# Designing a minibinder for a DUF2911 domain-containing protein

Target sequence: MKTLARCTLLALAFATALPAIAQDAPMTDHGKSVNGKPLASPAATAEATLDGKTITIKYNSPRMRGRKIMGDLVPYGKEWRTGANPATILITPVDLKIGDLTVPAGTYTLFTLPSAGEWQFIVSKKTGEWGIPYPAGSDFGRTPMMKRELSSPLEDMTIAFEHTEGNKTQLHVKWETTDVYVPVVAQ

Starting minibinder: MAAELDSMNNEEFFRFFRRFERTHGSDDSVIEIVDELNVADGLTLEERKALLREAIARVEARQ

Backbone model:
Amino acid sequence: MKTLARCTLLALAFATALPAIAQDAPMTDHGKSVNGKPLASPAATAEATLDGKTITIKYNSPRMRGRKIMGDLVPYGKEWRTGANPATILITPVDLKIGDLTVPAGTYTLFTLPSAGEWQFIVSKKTGEWGIPYPAGSDFGRTPMMKRELSSPLEDMTIAFEHTEGNKTQLHVKWETTDVYVPVVAQ
Amino acid sequence: MAAELDSMNNEEFFRFFRRFERTHGSDDSVIEIVDELNVADGLTLEERKALLREAIARVEARQ
């Protein structure tokens, strides 16, 4: 119990002051509550198979819940975890070209930089974090995103791979009426 | 437990919040607060502590 693990005597520090609390989950776990019920922003996974190799994104999917999203809940001009809960994770067994970035095989944290104009897709080398504050010193790189408007608001923030063909796909981030995307090519 | 929040740094806060959320985060009395803590990137640490204190108080009031 690292900070509170100085002995079994302190094992109850949280139990005496709070109802029973779940064991620490790693910040790479986007999982469930301990009672099996979905979180307020449920865990989600996006996958694409590019020439037999599976690229995975793990995230938590927030809902609008009657809020204004872009420019408000998600401010323009500040790096965004591109999801809720622990930071959004990219796992790739192969090198990828993402926009103009060459991203080696591995595990990364994804951020975006929302804008009223052009968004940026951000690949960060630092993993296992909540993603607040933004780990500015850990950028692998950034690349511009394309943007289009959805015809009706999307309640659930969604990351999806679209137009997958052979070794190519598009990685989309959609929420409210915003759909931003980048081309992804397995190398 | 609220007093322990006062001294937490950012990493300690989110580790604690993650445990709280997994245990209580689907409880109707706190779900909106937990959602805000999960989704809003623009809150300061002190604002987050204030929200979590309120959520803790609601859980404790039901016991």

All structures and binding effects here are computed predictions, not measurements.

## Helices 2 and 3

Problem. In the binder, swap arginine 22 to lysine and arginine 48 to lysine. Arg22, in helix 2, touches target Ala25, Asp29, Lys32 and Val34; Arg48, in helix 4, grazes target Ile132. Might this variant be expected to bind more poorly than the start?

Solution. Yes, poorer binding is expected. Lys22 keeps the Asp29 salt bridge but loses Ala25 and Lys32, and the binder shifts. Lysine may reproduce arginine's charge without its wider hydrogen bonding.

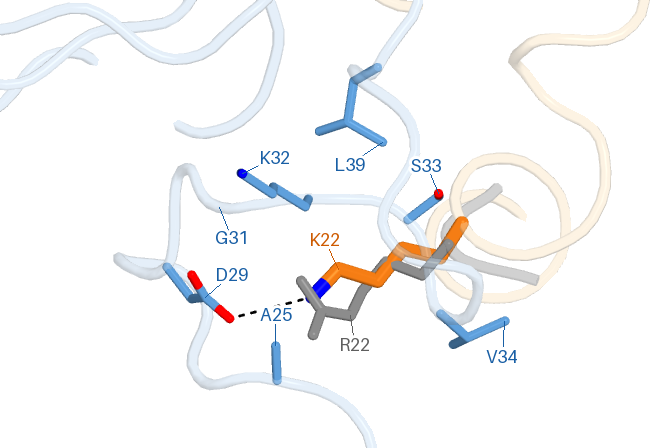
Arginine 22 to lysine near target Asp29, Lys32 and Val34, with the old side chain gray, the new orange and target residues blue. Each close-up shows one of several predicted models, with close polar atoms joined by dashes; the text goes by what most predictions agree on, which may be fewer bonds.

Problem. Swap alanine 3 to aspartate, away from the interface, and asparagine 38 to aspartate, where helix 3 hydrogen-bonds to target Arg81 and Asn85. True or false: predicted binding weakens.

Solution. False; it tightens, and this variant becomes the current lead. Unchanged contacts leave the gain unexplained, though nearby target arginines may welcome negative charge.

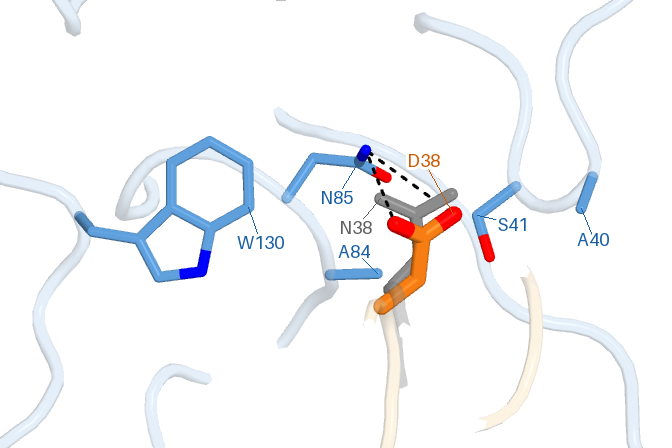
Asparagine 38 to aspartate near target Ser41, Ala84 and Asn85.

Problem. Swap phenylalanine 14 to arginine and alanine 40 to valine. Phe14, in helix 2, rests on target Trp130 and Ile132; Ala40, in a loop, brushes target Leu73. Does the modelled variant hold on more tightly than the current lead?

Solution. Seemingly not; its predicted grip loosens. Val40 meets Leu73 and Arg14 still reaches Trp130, but binder Asn10 loses its hydrogen bond to target Ile132. This greasy patch probably suits a nonpolar ring better.

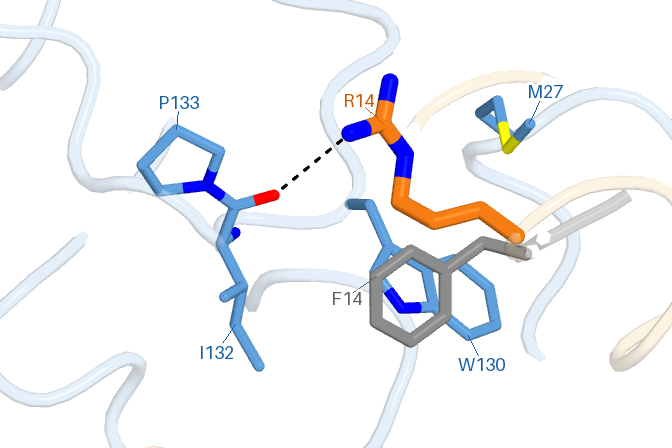
Phenylalanine 14 to arginine near target Trp130 and Ile132.

Problem. Say we swap serine 7 to aspartate, phenylalanine 17 to tyrosine, arginine 22 to isoleucine and glycine 42 to glutamine. Ser7 is contact-free, Phe17 lies on target Trp130, Arg22 now only pairs backbones with target Val34, and Gly42 skims target Lys78. Predicted gain, loss, or no real change?

Solution. A predicted gain, and the current lead takes these swaps. Tyr17 keeps Trp130, Ile22 adds packing against target Ser33 and Val34, and Gln42 touches target Pro75 and hydrogen-bonds to Lys78. Either newly engaged side chain could contribute.

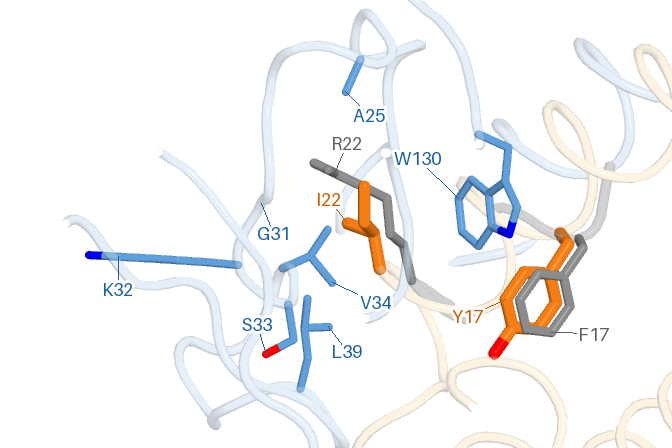
Arginine 22 to isoleucine and phenylalanine 17 to tyrosine near target Val34 and Trp130.

Problem. Swap asparagine 10 to isoleucine, phenylalanine 14 to valine, phenylalanine 20 to methionine and aspartate 35 to asparagine. Asn10 and Phe14 hold target Ile132, Phe20 has no steady partner, and Asp35 forms salt bridges with target Arg65 and Arg67. Claim: predicted binding improves. Agree or disagree?

Solution. Disagree; predicted binding is far worse, with no reliable placement on the target. Removing a hydrogen-bonding amide, a ring and a charge together probably undermines both helices.

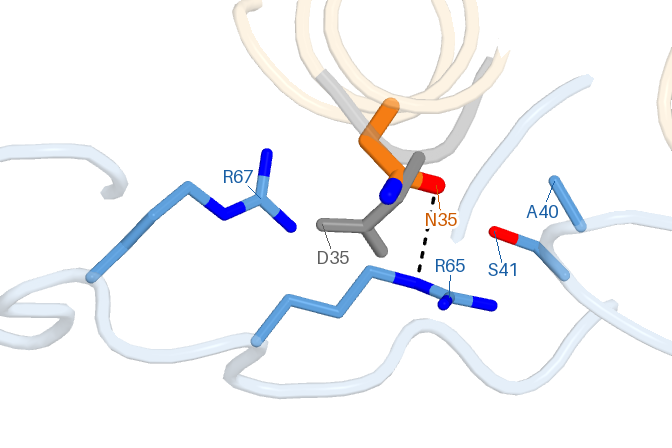
Aspartate 35 to asparagine near target Arg65 and Arg67.

Problem. Swap arginine 15 to phenylalanine, phenylalanine 16 to tyrosine, arginine 19 to leucine and valine 39 to isoleucine. The arginines only graze the target, Phe16 touches target Leu10, and Val39 sits against target Pro62 and Leu73. Might poorer binding be expected?

Solution. Yes, it should bind worse. Tyr16 adds target Cys7, Ile39 adds target Trp175, and the binder moves. Extra bulk at 39 may fit poorly, though the contacts show no clear cause.

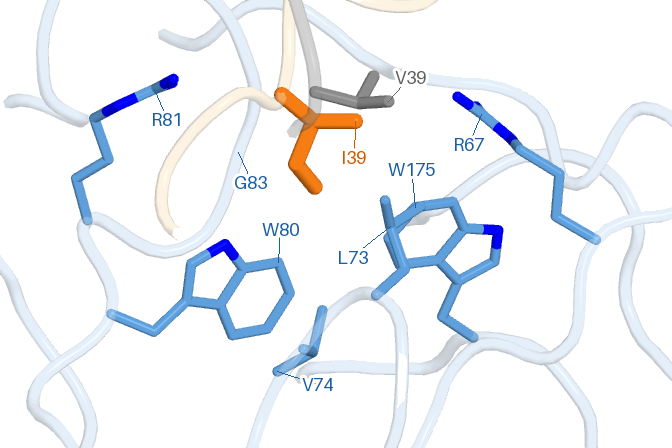
Valine 39 to isoleucine near target Leu73 and Trp175.

Problem. Swap phenylalanine 14 to tryptophan, at target Trp130 and Ile132, and glutamate 21 to glutamine, where helix 2 hydrogen-bonds to target Asn85. True or false: the variant is predicted to bind less tightly.

Solution. True, its predicted binding is weaker. Both positions keep their partners, and Trp14 adds a hydrogen bond to Ile132, so the contacts offer no explanation. The larger ring may cause the accompanying shift in position.

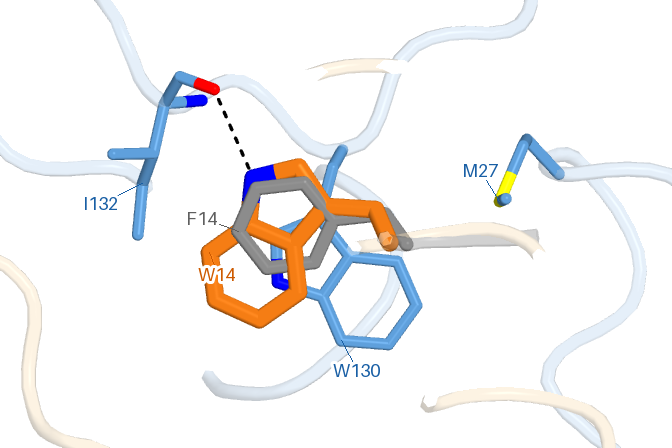
Phenylalanine 14 to tryptophan near target Trp130 and Ile132.

Problem. Swap phenylalanine 16 to tyrosine, isoleucine 22 to glutamate, aspartate 38 to asparagine and glutamine 63 to histidine. The first three touch target Leu10, Val34 and Asn85, respectively; Gln63 is free. Does the modelled variant hold on more tightly?

Solution. Seemingly not; its predicted grip stays similar, so the current lead stands. Tyr16 loses contact and Glu22 loses packing, but positions 22 and 38 keep their backbone hydrogen bonds, which may explain the tolerance.

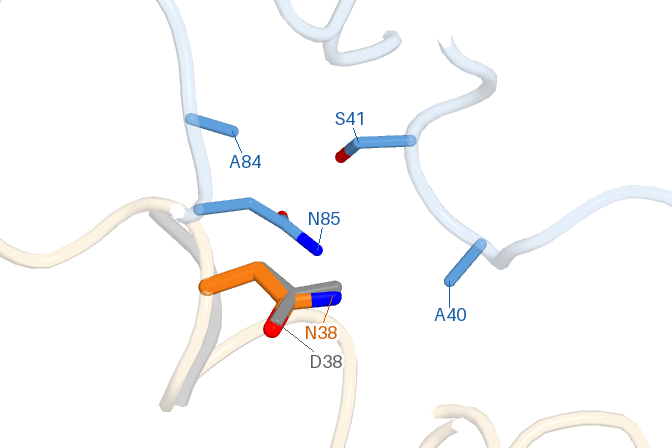
Aspartate 38 to asparagine near target Ala84 and Asn85.

Problem. Say we swap methionine 1 to threonine, aspartate 7 to tryptophan and phenylalanine 14 to histidine. Met1 barely reaches the target, Asp7 has no partner, and Phe14 covers target Trp130 and Ile132. Predicted gain, loss, or no real change?

Solution. A predicted loss. His14 keeps Trp130 but leaves Ile132, and the shifted binder loses its Asp35 salt bridge to target Arg67. A smaller, polar ring probably covers the patch less well.

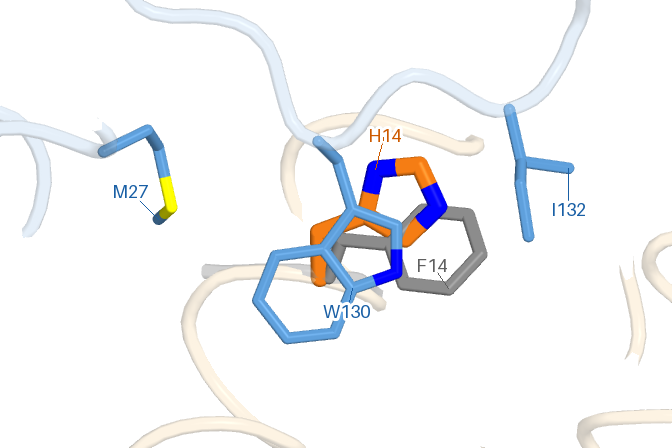
Phenylalanine 14 to histidine near target Trp130 and Ile132.

Problem. Swap arginine 15 to leucine, tyrosine 17 to leucine, aspartate 35 to glutamate and aspartate 38 to lysine. Arg15 skims target Met27, Tyr17 rests on target Trp130, Asp35 pairs with target Arg65 and Arg67, and Asp38 with target Arg81 and Asn85. Claim: this is a better predicted binder. Agree or disagree?

Solution. Disagree; it is predicted to be far worse, and no convincing complex forms. Lysine near those arginines is a plausible culprit, as is the lost aromatic ring.

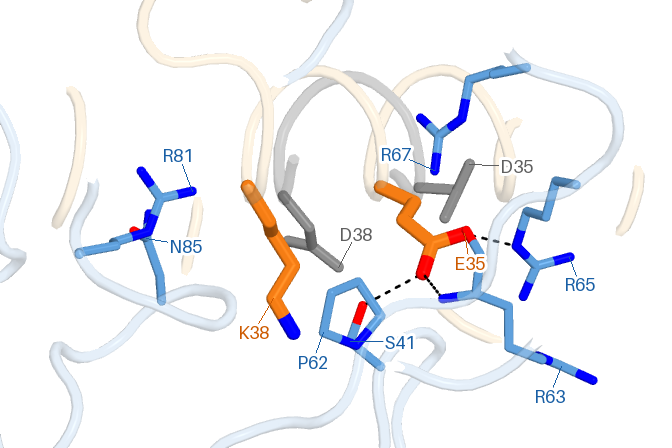
Aspartate 35 to glutamate and aspartate 38 to lysine near target Arg65, Arg67 and Arg81.

## The rim of the interface

Problem. Swap glutamate 4 to tyrosine, in helix 1 and without target contact, and isoleucine 31 to valine, where helix 3 meets target Ala40. Might poorer binding be expected?

Solution. No; binding should be similar, and neither swap is kept. Tyr4 reaches target Leu10 while Val31 nearly leaves Ala40; these may be minor or offsetting changes.

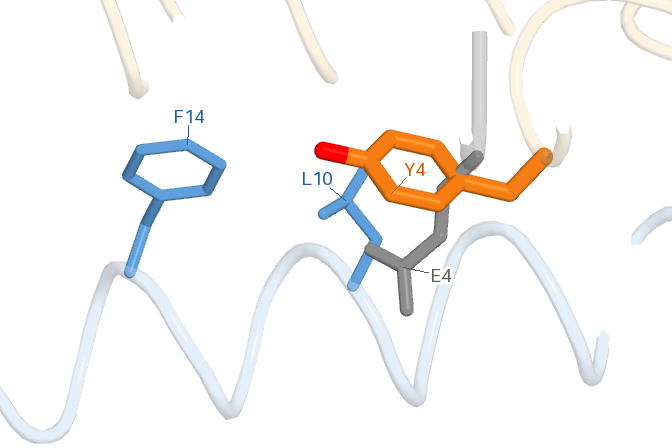
Glutamate 4 to tyrosine near target Leu10 and Phe14.

Problem. Swap glutamate 12 to arginine and phenylalanine 20 to tyrosine, both in helix 2 without steady target contact. True or false: predicted binding weakens.

Solution. False; predicted binding is roughly equal, and the current lead stays. The binder moves, but neither new side chain engages the target, which probably explains the indifference.

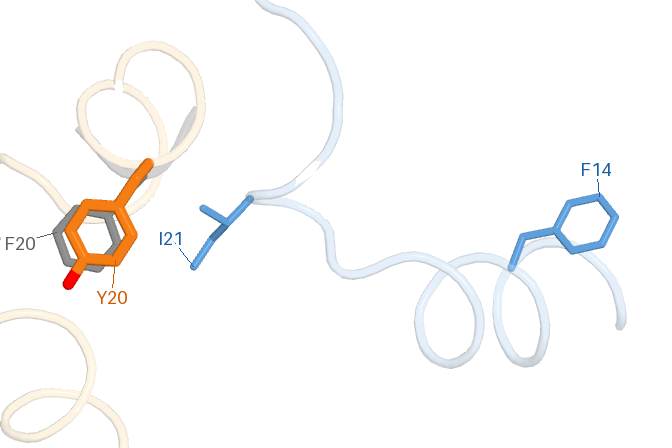
Phenylalanine 20 to tyrosine near target Phe14 and Ile21.

## The Asn85 region and the binder's loop

Problem. Swap glutamate 21 to glutamine, threonine 23 to glutamate and aspartate 41 to glycine. Glu21 hydrogen-bonds to target Asn85, Thr23 grazes target Val34, and Asp41, in the loop, salt-bridges target Arg81 and touches Ile132. Does the modelled variant hold on more tightly?

Solution. Seemingly not; its predicted grip loosens greatly. Gln21 keeps Asn85, but Gly41 gives up both partners, and binder Gln42 loses its bond to target Lys78. Glycine probably leaves the loop unanchored.

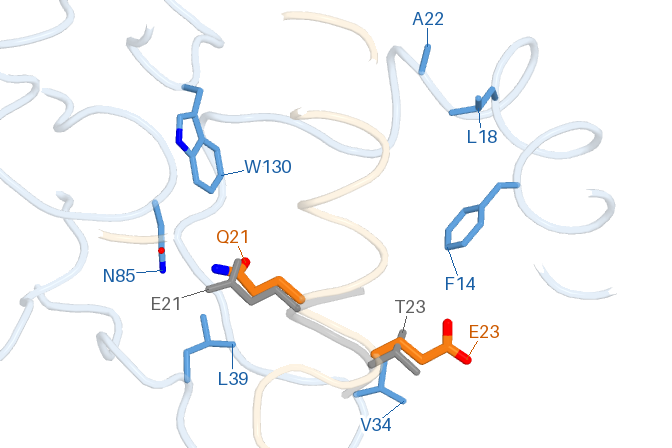
Glutamate 21 to glutamine and threonine 23 to glutamate near target Asn85 and Val34.

Problem. Say we swap glutamate 12 to tyrosine, glutamate 21 to histidine and valine 39 to tryptophan. Glu12 is free, Glu21 bonds to target Asn85, and Val39 nestles against target Pro62 and Leu73. Predicted gain, loss, or no real change?

Solution. A large predicted loss, with no trustworthy binding position. Tryptophan is probably too big for valine's niche, though His21 may also hurt.

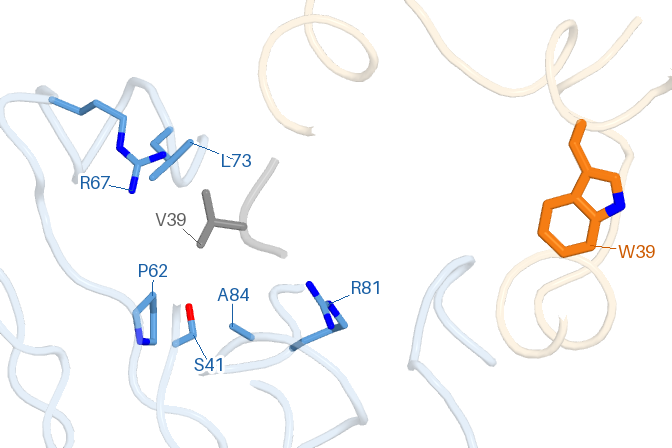
Valine 39 to tryptophan, laid onto the earlier design's pose, near target Pro62 and Leu73.

## The target's N-terminal stretch and its arginines

Problem. Swap histidine 24 to tyrosine, isoleucine 31 to phenylalanine and alanine 40 to serine. His24, in helix 2, lacks a partner, Ile31 touches target Ala40, and binder Ala40 brushes target Leu73. Claim: predicted binding improves. Agree or disagree?

Solution. Agree, it should bind better, and it becomes the current lead. Tyr24 lies against target Ala20 and hydrogen-bonds to its backbone, Phe31 adds target Arg65, and Ser40 makes only glancing contact. The larger rings plausibly extend the interface.

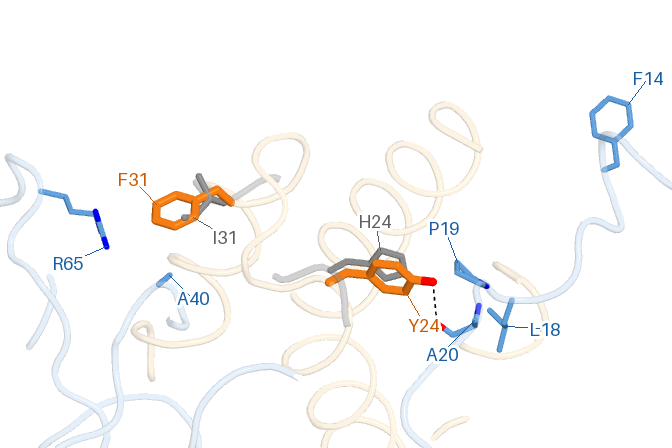
Histidine 24 to tyrosine and isoleucine 31 to phenylalanine near target Ala20, Ala40 and Arg65.

Problem. Swap phenylalanine 16 to arginine, phenylalanine 20 to methionine and arginine 48 to glutamine. Phe16 now rests on target Ile21, which Phe20 grazes; Arg48 skims target Ile132. Might poorer binding be expected?

Solution. Yes, much poorer binding is expected. Arg16 and Met20 both leave Ile21, and although Gln48 meets Ile132, binder Asn10 and Phe14 lose it as the binder shifts. Removing nonpolar cover from Ile21 may be responsible.

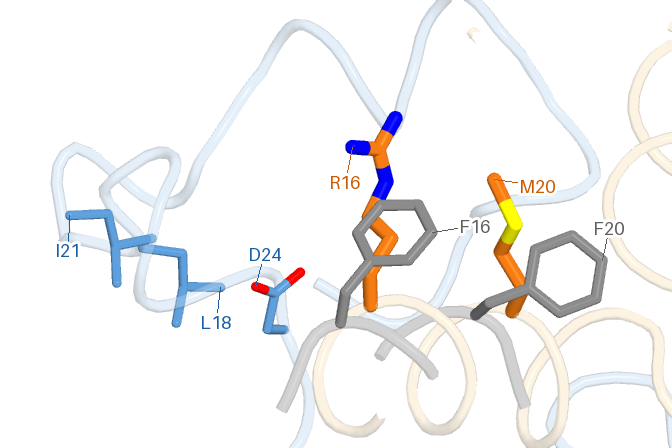
Phenylalanine 16 to arginine and phenylalanine 20 to methionine near target Ile21.

Problem. Swap tyrosine 24 to histidine, aspartate 38 to glutamine, valine 39 to serine and aspartate 41 to glycine. Their partners include target Ala20, Asn85, Leu73 and Arg81, respectively. True or false: predicted binding weakens.

Solution. True, predicted binding is far weaker. His24 leaves Ala20, Ser39 trades nonpolar packing for a hydrogen bond to target Arg67, and Gly41 loses the salt bridge. Gln38's added contacts apparently cannot compensate.

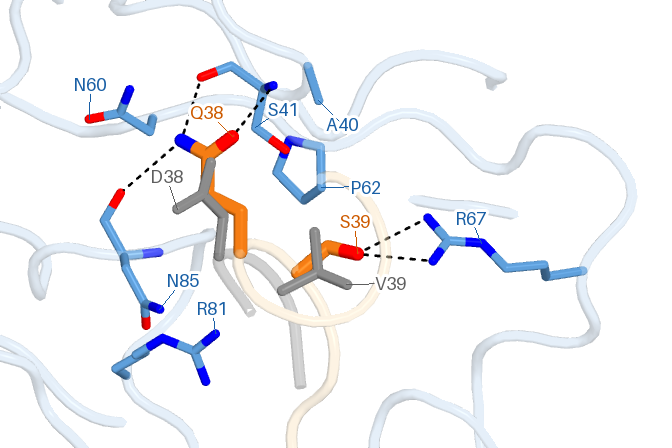
Aspartate 38 to glutamine and valine 39 to serine near target Pro62, Arg67 and Asn85.

## What this target wants

The best design carries Asp3, Asp7, Tyr17, Ile22, Tyr24, Phe31, Asp38, Ser40 and Gln42. It is predicted to bind far better than the start, with a confidently modelled interface.

Final sequence: MADELDDMNNEEFFRFYRRFEITYGSDDSVFEIVDELDVSDQLTLEERKALLREAIARVEARQ

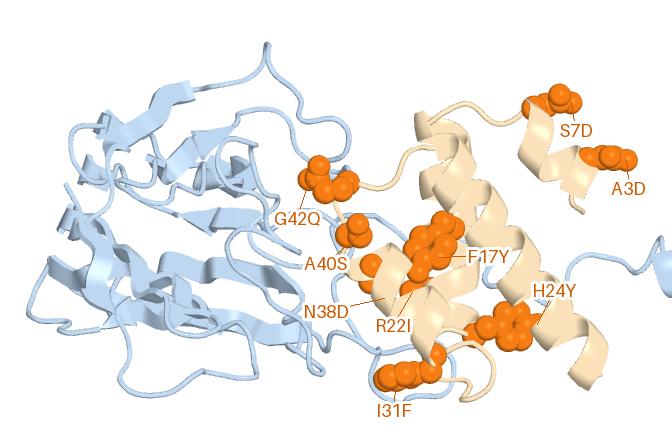
The final complex, with the target pale blue, the binder pale orange and side chains that differ from the start as orange spheres.

Swaps always came in groups, so preferences at single positions are inferences. In helix 2, the predictions favor Phe14 and an aromatic ring at 17 against target Trp130, with Asn10 and Glu21 hydrogen-bonding to target Ile132 and Asn85. In helix 3 and the following loop, they favor Asp35 and Asp41 facing the target's arginines, aspartate or asparagine at 38, and compact, nonpolar Val39 against target Pro62 and Leu73. Binder Phe16, Ile22, Tyr24, Phe31 and Gln42 appear to extend this core.

The predictions argue against replacing Phe14, making 39 bulkier or polar, putting positive charge at 16 or 38, and removing the acid at 35 or 41. Extra contacts alone do not ensure better predicted binding.